# Swapping side chains on a minibinder for a Rap1a/Tai family immunity protein

The binder covers a patch of helices and adjoining loops on a Rap1a/Tai family immunity protein from Alphaproteobacteria. This surface mixes aromatic and small nonpolar side chains with charged ones. Every structure and every verdict on binding here comes from computation, not measurement.

Target sequence, possibly one domain of the protein: MKKLALMLALAGGPAAAQMITANELYDICAQTTDVEVAECYAYATGAHEAFSDAGRLGGLDKYCPPREASNAEIPRLFGQYLRQNQNTADWGASTVIYLALLDAYPCQ

Starting binder, 79 residues: MSELEEILKKIVEENAEEILKENEGKSEEELRKAFAKHVVKLIERVKEIIDDEDDLFDVRFEQADAFEANLLKRRREKQ

Computed backbone of the complex, before any changes:
């Protein structure tokens, strides 16, 4: 916990998206308070925007969400991916979101 | 009609006009961001019928997605 707080000073994308594990984000997204619901959406949406920008610039493999994808779909796909890939539970949450989006939204 | 579908329709009917009035003039992207605080009411109703935490996790976001889609559809139809 304290080591996690130490890493909050430097993030290469959405600052919040780089500092927690997939399992920690899953717990945040599972809560039902206004604060945690907003944190979950903000984290997931921020990670998606950063990875979409990186893909457009040629820095990462792209994924292709449908035009009407909602904010709520991203945490749902993240949760499904993590449950199916428990070996990623201690990985950075943003990395697991990226893998979930790649898996769910292949490009043609 | 499933119990989840009934919950969704009830929450939309009870809240849509107020939410759309509160967010009049916002873009669809801004309106999507504003839905998060209203999703809690939906989650509380879904929790009354789903005990499994992993099922609840998925269903609540599916319901939130459907709630958002319904509100956006209602707004587009008013235009």
């Amino acid at each position: 916990m304290k080591k996690l707080a130490l890493m909050l000073a430097l993030a290469g994308g959405p600052a919040a998206a780089q500092m927690i594990t997939a399992n920690e984000l899953y717990d945040i997204c599972a809560q039902t308070t206004d604060v945690e619901v907003a944190e979950c959406y903000a984290y997931a949406t921020g990670a998606h925007e950063a990875f979409s920008d990186a893909g457009r610039l040629g820095g990462l493999d792209k994924y292709c969400p449908p035009r009407e994808a909602s904010n709520a779909e991203i945490p749902r796909l993240f949760g499904q991916y993590l449950r199916q890939n428990q070996n990623t539970a201690d990985w950075g949450a943003s990395t697991v979101i990226y893998l979930a989006l790649l898996d769910a939204y292949p490009c043609q | 009609m499933s119990e989840l579908e009934e919950i969704l329709k009830k929450i939309v009917e009870e809240n849509a006009e107020e939410i759309l009035k509160e967010n009049e003039g916002k873009s669809e992207e801004e309106l999507r961001k504003a839905f998060a605080k209203h999703v809690v009411k939906l989650i509380e109703r879904v929790k009354e019928i789903i005990d499994d935490e992993d099922d609840l996790f998925d269903v609540r976001f599916e319901q939130a997605d459907a709630f958002e889609a319904n509100l956006l559809k209602r707004r587009r139809e008013k235009q």

The binder's second helix lies against target T32, D34 and Y41. Its third helix runs past target Y26, C29 and A30 and the stretch from S70 to R83. Each mutant is built on the running best, initially the starting design, and compared with it.

## 1. D65S+A69V

Engagement of the target by D65S+A69V is predicted to wane sharply. Binder D65 hydrogen-bonds to target S70 but sits near the like charge of target E73, while binder A69 has no lasting contact. Serine removes the charge, and valine adds a branched side chain that helices accommodate less readily than alanine. The mutant has no reliable bound structure, and this pair alone cannot show which swap is responsible. The starting design stays.

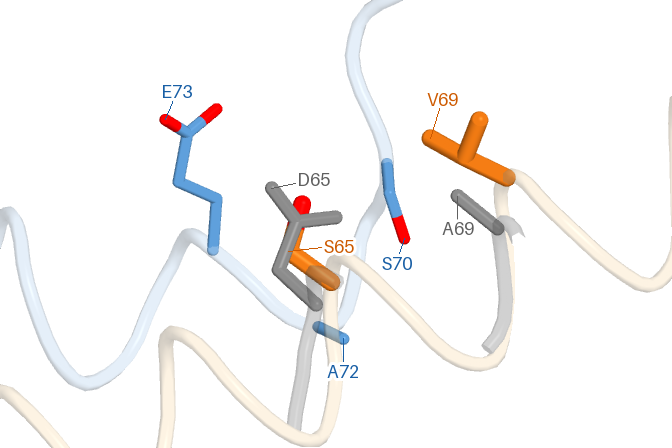
D65S+A69V near target S70, A72 and E73, with old side chains in gray, new ones in orange and target residues in blue. Each close-up shows one of several predicted models, with close polar atoms joined by dashes; the text goes by what most predictions agree on, which may be fewer bonds.

## 2. D54W+F57W+D58W

Next comes D54W+F57W+D58W, which is expected to hurt binding badly. Binder D54 hydrogen-bonds to target Y26 and rests against R83, and binder D58 forms a salt bridge with that arginine. Binder F57 lies over target Y26, C29, A30 and G79. Three tryptophans plausibly crowd this area while removing two acids beside a positive charge. The mutant cannot be placed with confidence and is dropped.

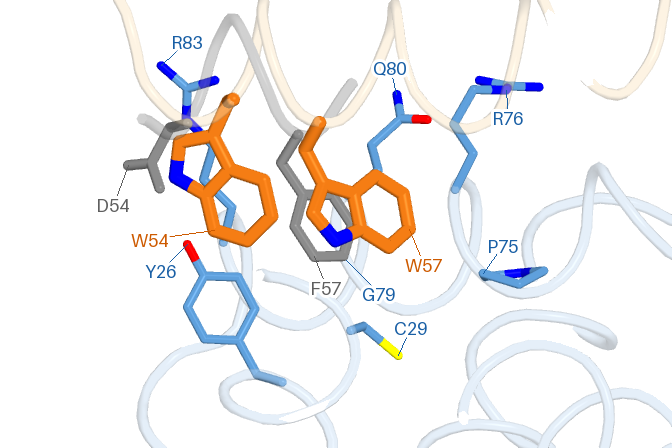
F57W and D54W with target Y26, C29, P75, R76, G79, Q80 and R83.

## 3. E44K+F61W+D65S

Variant E44K+F61W+D65S behaves in the model as an improved binder. Binder F61 sits among target C29, C40, Y41, A72, P75 and R76. Tryptophan keeps to this site, reaches V37 and hydrogen-bonds to the C29 backbone, something phenylalanine cannot do without a ring NH.

Binder S65 keeps a hydrogen bond to target S70, adds another through its backbone and lies against A72. It also hydrogen-bonds to target E73, which the aspartate probably repelled. Binder K44 grazes target D34, where the glutamate had no stable contact. Elsewhere, binder D54 lets go of target Y26 and R83.

All three swaps are carried forward, and none can take sole credit. Since D65S is compatible with a gain here, suspicion for mutant 1 shifts toward A69V.

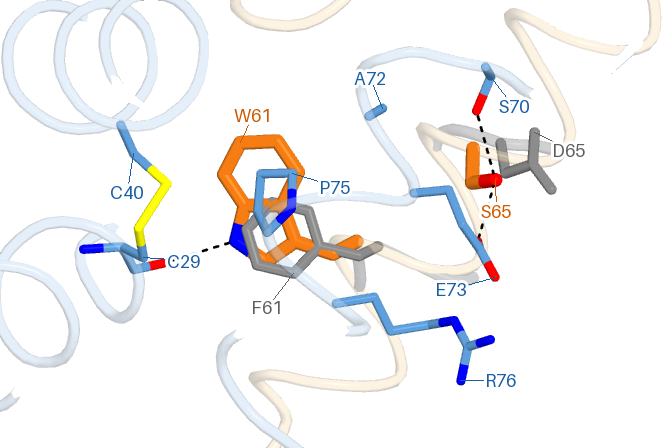
F61W and D65S with target C29, C40, S70, A72, E73, P75 and R76.

## 4. I43Q+F57P+R60N

With I43Q+F57P+R60N, the modelled complex seems far more loosely bound, and no dependable arrangement emerges. Binder I43 touches target T32 and V37, F57 covers the patch around target Y26, and binder R60 hydrogen-bonds to the backbone of target A30. Glutamine makes the first contact polar, proline removes an aromatic ring and may bend the third helix, and asparagine shortens the reach to the backbone. Any of these could contribute, and none is kept.

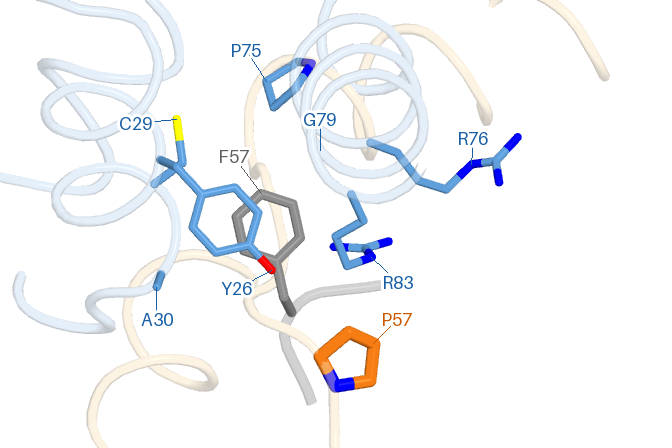
F57P laid onto the earlier design's pose, with target Y26, C29, A30, P75, R76, G79 and R83.

## 5. R32F+V40D

For R32F+V40D, the model expects binding to fall steeply. Binder R32 hydrogen-bonds to target Y41 through its own backbone and reaches the backbone of target R67 and A69, bonds a phenyl ring cannot replace. Binder V40 sits against target D34, V37 and A38, so aspartate would bring a charge beside another acid and two nonpolar residues. Either swap could explain the lack of a credible complex. The running best stands.

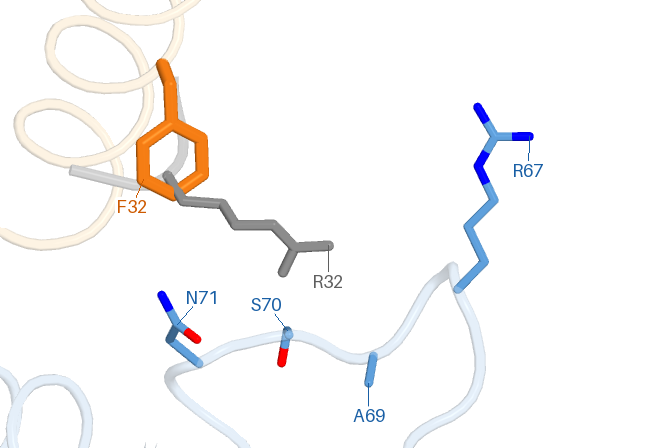
R32F laid onto the earlier design's pose, with target R67, A69, S70 and N71.

## 6. D58W

Relative to the running best, D58W is predicted to strongly disfavor complex formation. This swap alone leaves the binder without a trustworthy placement, so it is discarded. Tryptophan cannot maintain the salt bridge from binder D58 to target R83, and its bulk may add to the problem. The same swap may be enough to account for mutant 2, leaving the other two tryptophans there unjudged.

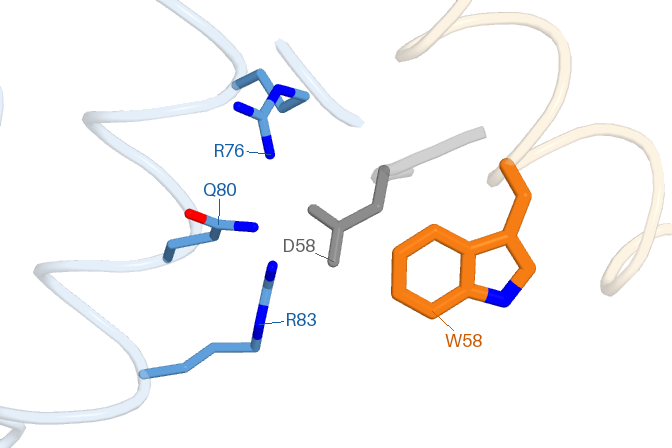
D58W laid onto the earlier design's pose, with target R76, Q80 and R83.

## 7. K73R

Predicted engagement of the target by K73R persists essentially unchanged. Binder position 73, on the third helix, makes no sustained target contact with either side chain. Exchanging one long positive residue for another presumably matters little there, and the lysine stays.

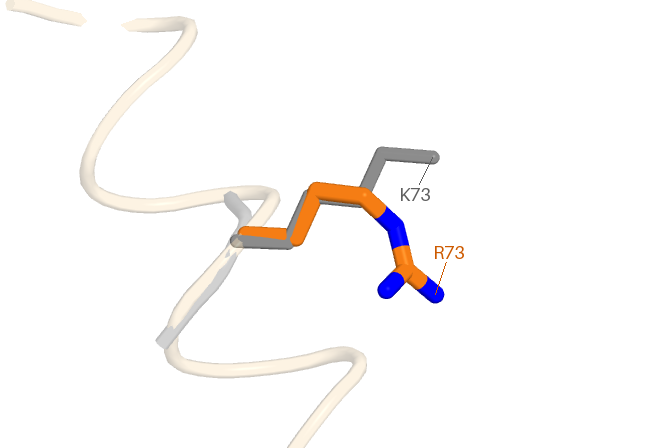
K73R, with no target residue close enough to be drawn.

## 8. R60K

Consider R60K, which is expected to help binding. Binder R60 rests on target T32 and hydrogen-bonds to the backbone of A30. Lysine keeps both contacts and adds a bond to the backbone of target C29, while binder L56 settles against T32.

These backbone groups lie where a target helix ends, a place where exposed carbonyl oxygens typically welcome a positive donor. The compact amine of lysine may fit there better than the broad, flat tip of arginine. R60K joins the running best.

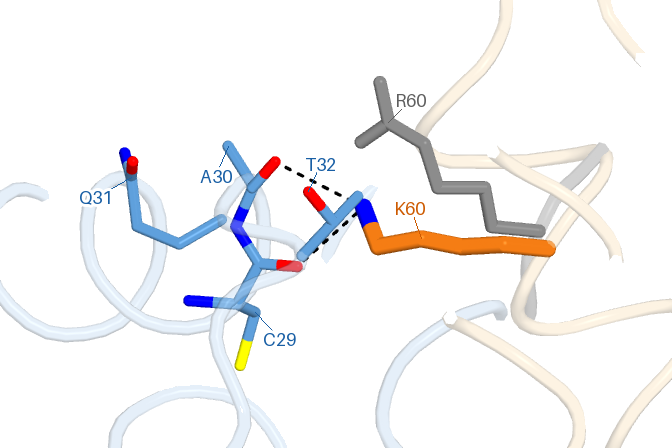
R60K with target C29, A30, Q31 and T32.

## 9. V39F+V40W

Variant V39F+V40W is computed to be roughly equivalent to the running best. Binder F39 extends the valine's contact with target Y41 to V37 and A72. Binder W40, however, keeps only target D34 and gives up V37 and A38. Binder D54 regains target Y26 and R83, while L56 and K60 no longer lie against target T32. The gains and losses appear to cancel, and both valines remain.

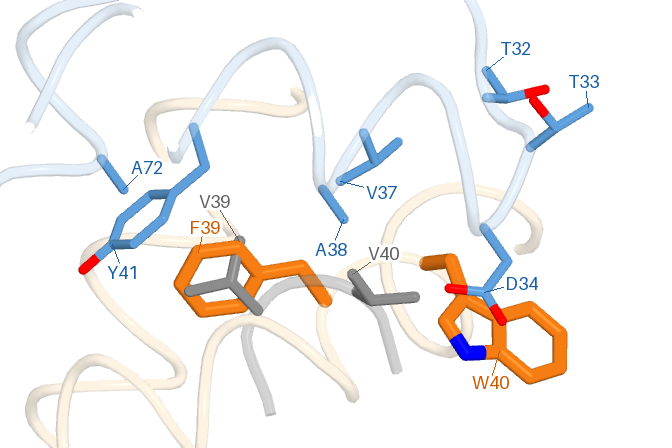
V40W and V39F with target T32, T33, D34, V37, A38, Y41 and A72.

## 10. A36P

With A36P, the predicted complex seems more tightly bound. Binder position 36, on the second helix, touches target Y41 both before and after. Elsewhere, binder R32 loses its bond to the backbone of target A69, and binder R76 parts from target R67, so the contacts do not explain the gain. Proline rings often sit well against aromatic faces, and a stiffer backbone might help, but both ideas are conjecture. The swap is carried forward.

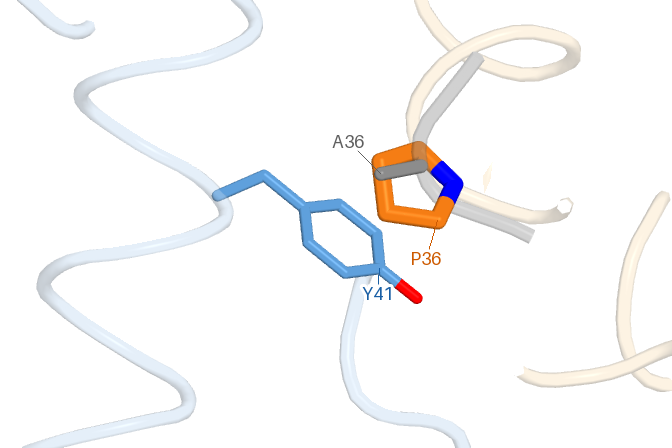
A36P with target Y41.

## 11. A34G

For A34G, the model expects binding to drop heavily, and it finds no convincing complex. Binder A34 has no regular target contact to lose. Glycine makes helices more flexible, so the effect may be indirect, through a less stable second helix. The alanine is retained.

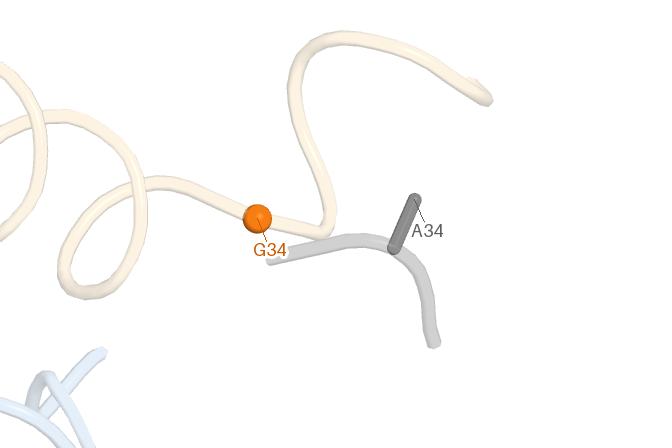
A34G laid onto the earlier design's pose, with no target residue close enough to be drawn.

## 12. E68P

Compared with the running best, E68P seems in the model to work strongly against complex formation. Binder E68 hydrogen-bonds to target Y41 and S70 and to the backbone of N71 and A72. Proline has no side-chain group to accept those bonds and would probably distort the third helix too. No reliable bound structure results, and the swap is rejected.

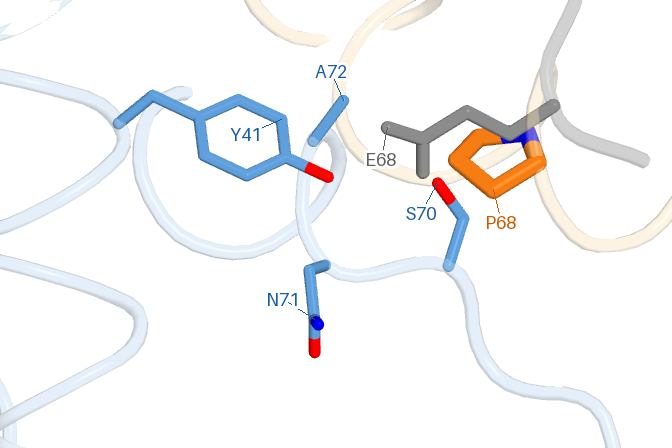
E68P laid onto the earlier design's pose, with target Y41, S70, N71 and A72.

## 13. R76F

Engagement of the target by R76F is predicted to wane. Binder R76 has no persistent contact in the running best, whereas phenylalanine leans on target R67. That added contact does not explain the decline, though a nonpolar ring may be poorly suited to this polar edge of the site. The arginine stays.

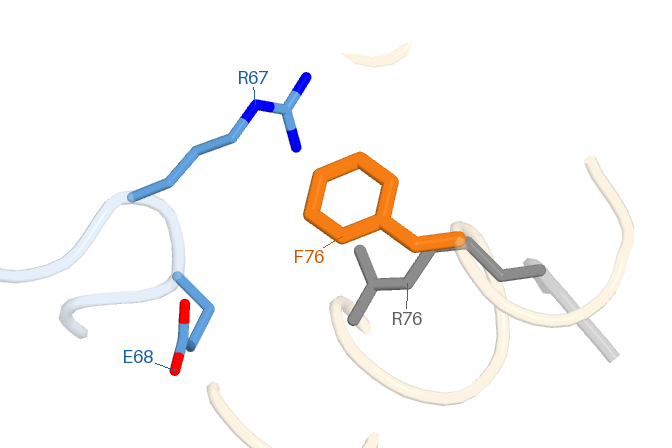
R76F with target R67 and E68.

## 14. F35M+A66K

Now take F35M+A66K, which is expected to help binding. Binder F35 only brushes target Y41, while methionine packs against it, perhaps because a flexible chain follows the ring more easily. Binder position 66 has no stable target contact as either alanine or lysine.

Nearby, binder P36 gains target A38, and binder S65 and E68 make further contact with target S70, although W61 loses target V37. Methionine offers the more visible explanation, but the two swaps are not tested separately. Both enter the running best.

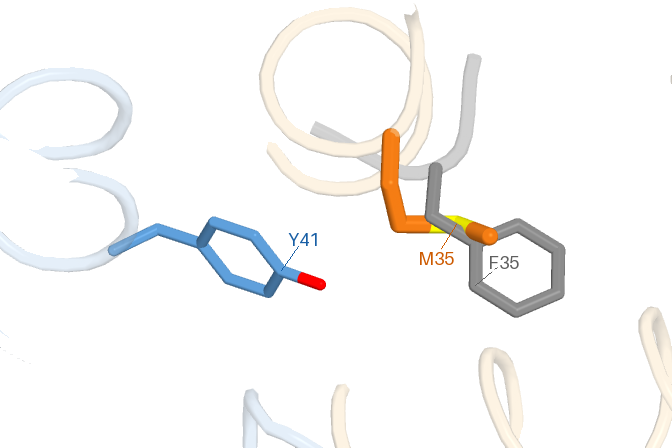
F35M with target Y41.

## 15. A64L+E68H

Variant A64L+E68H behaves in the model as a severely compromised binder. Binder L64 makes fuller contact with target A72 than alanine does. Binder H68, however, holds only target S70, losing the glutamate's bonds to Y41 and the backbone of N71 and A72. Binder M35, P36 and V39 all come away from target Y41 as well.

Together with E68P, this suggests that the glutamate anchors this end of the interface, although the larger leucine could also be pushing the partners apart. Neither swap is kept.

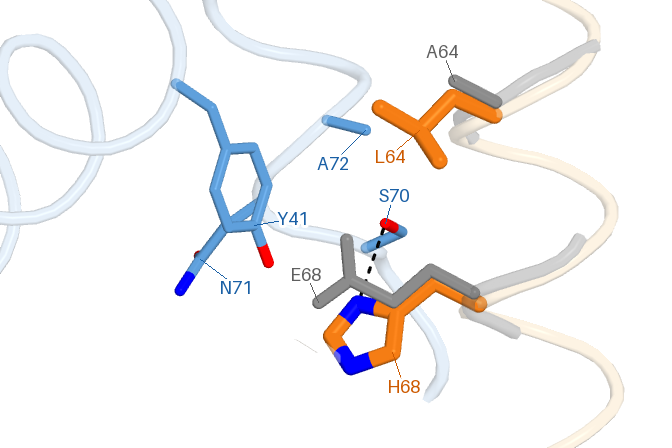
E68H and A64L with target Y41, S70, N71 and A72.

## 16. V39I+V40A

With V39I+V40A, the modelled complex seems about as tightly bound as before. Binder I39 keeps the contact with target Y41. Binder A40 retains target D34 and V37 but falls short of A38, while binder K60 gains contacts with target A30 and Q31. As in mutant 9, these two positions appear to tolerate nonpolar side chains of different sizes. The running best is unchanged.

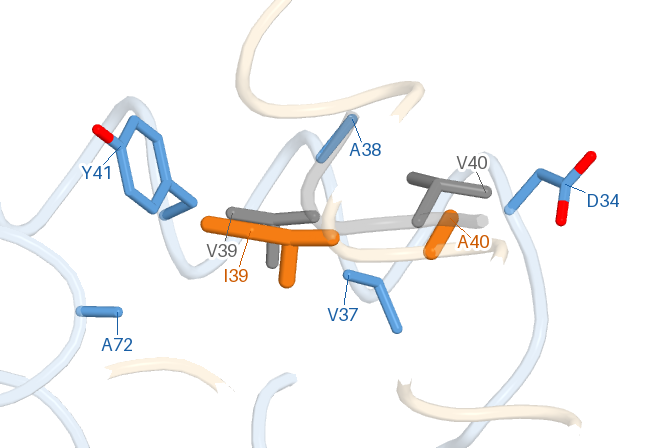
V40A and V39I with target D34, V37, A38, Y41 and A72.

## The best design and what this target wants

The best design overall is mutant 14, carrying F35M+A36P+E44K+R60K+F61W+D65S+A66K. It is predicted to bind far better than the starting design, with a confidently modelled interface.

Final sequence: MSELEEILKKIVEENAEEILKENEGKSEEELRKAMPKHVVKLIKRVKEIIDDEDDLFDVKWEQASKFEANLLKRRREKQ

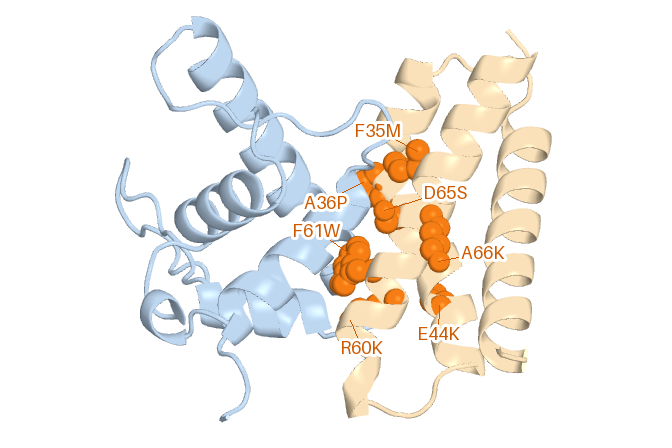
The whole final complex, with the target in pale blue, the binder in pale orange and side chains that differ from the start as orange spheres.

The predictions favor an aromatic center on the binder's third helix. F57 covers target Y26, C29, A30 and G79, and W61 lies among target C40, Y41, A72, P75 and R76 while bonding to the C29 backbone. On the second helix, they favor nonpolar M35, P36 and V39 around target Y41, with V40 and I43 over target V37. Positions 39 and 40 allow some freedom in size.

Around that center, the predictions favor polar groups matched to their partners. Binder D58 pairs with target R83, K44 forms a salt bridge with target D34, and K60 bonds to the backbone of target C29 and A30. Neutral S65 suits target S70 and E73, and binder E68 ties target Y41 to the backbone of N71 and A72. The support for K60 and P36 comes from single swaps, whereas M35, K44, W61 and S65 are supported only in combinations.

The predictions argue against giving up the acids at binder positions 58 and 68, and against glycine at 34 or phenylalanine at 76. Proline fares poorly in both third-helix mutants that contain it, despite its benefit at 36. Extra bulk or an added contact does not by itself improve predicted binding, especially when the salt bridge to target R83 or the hydrogen bonds around target Y41 are lost.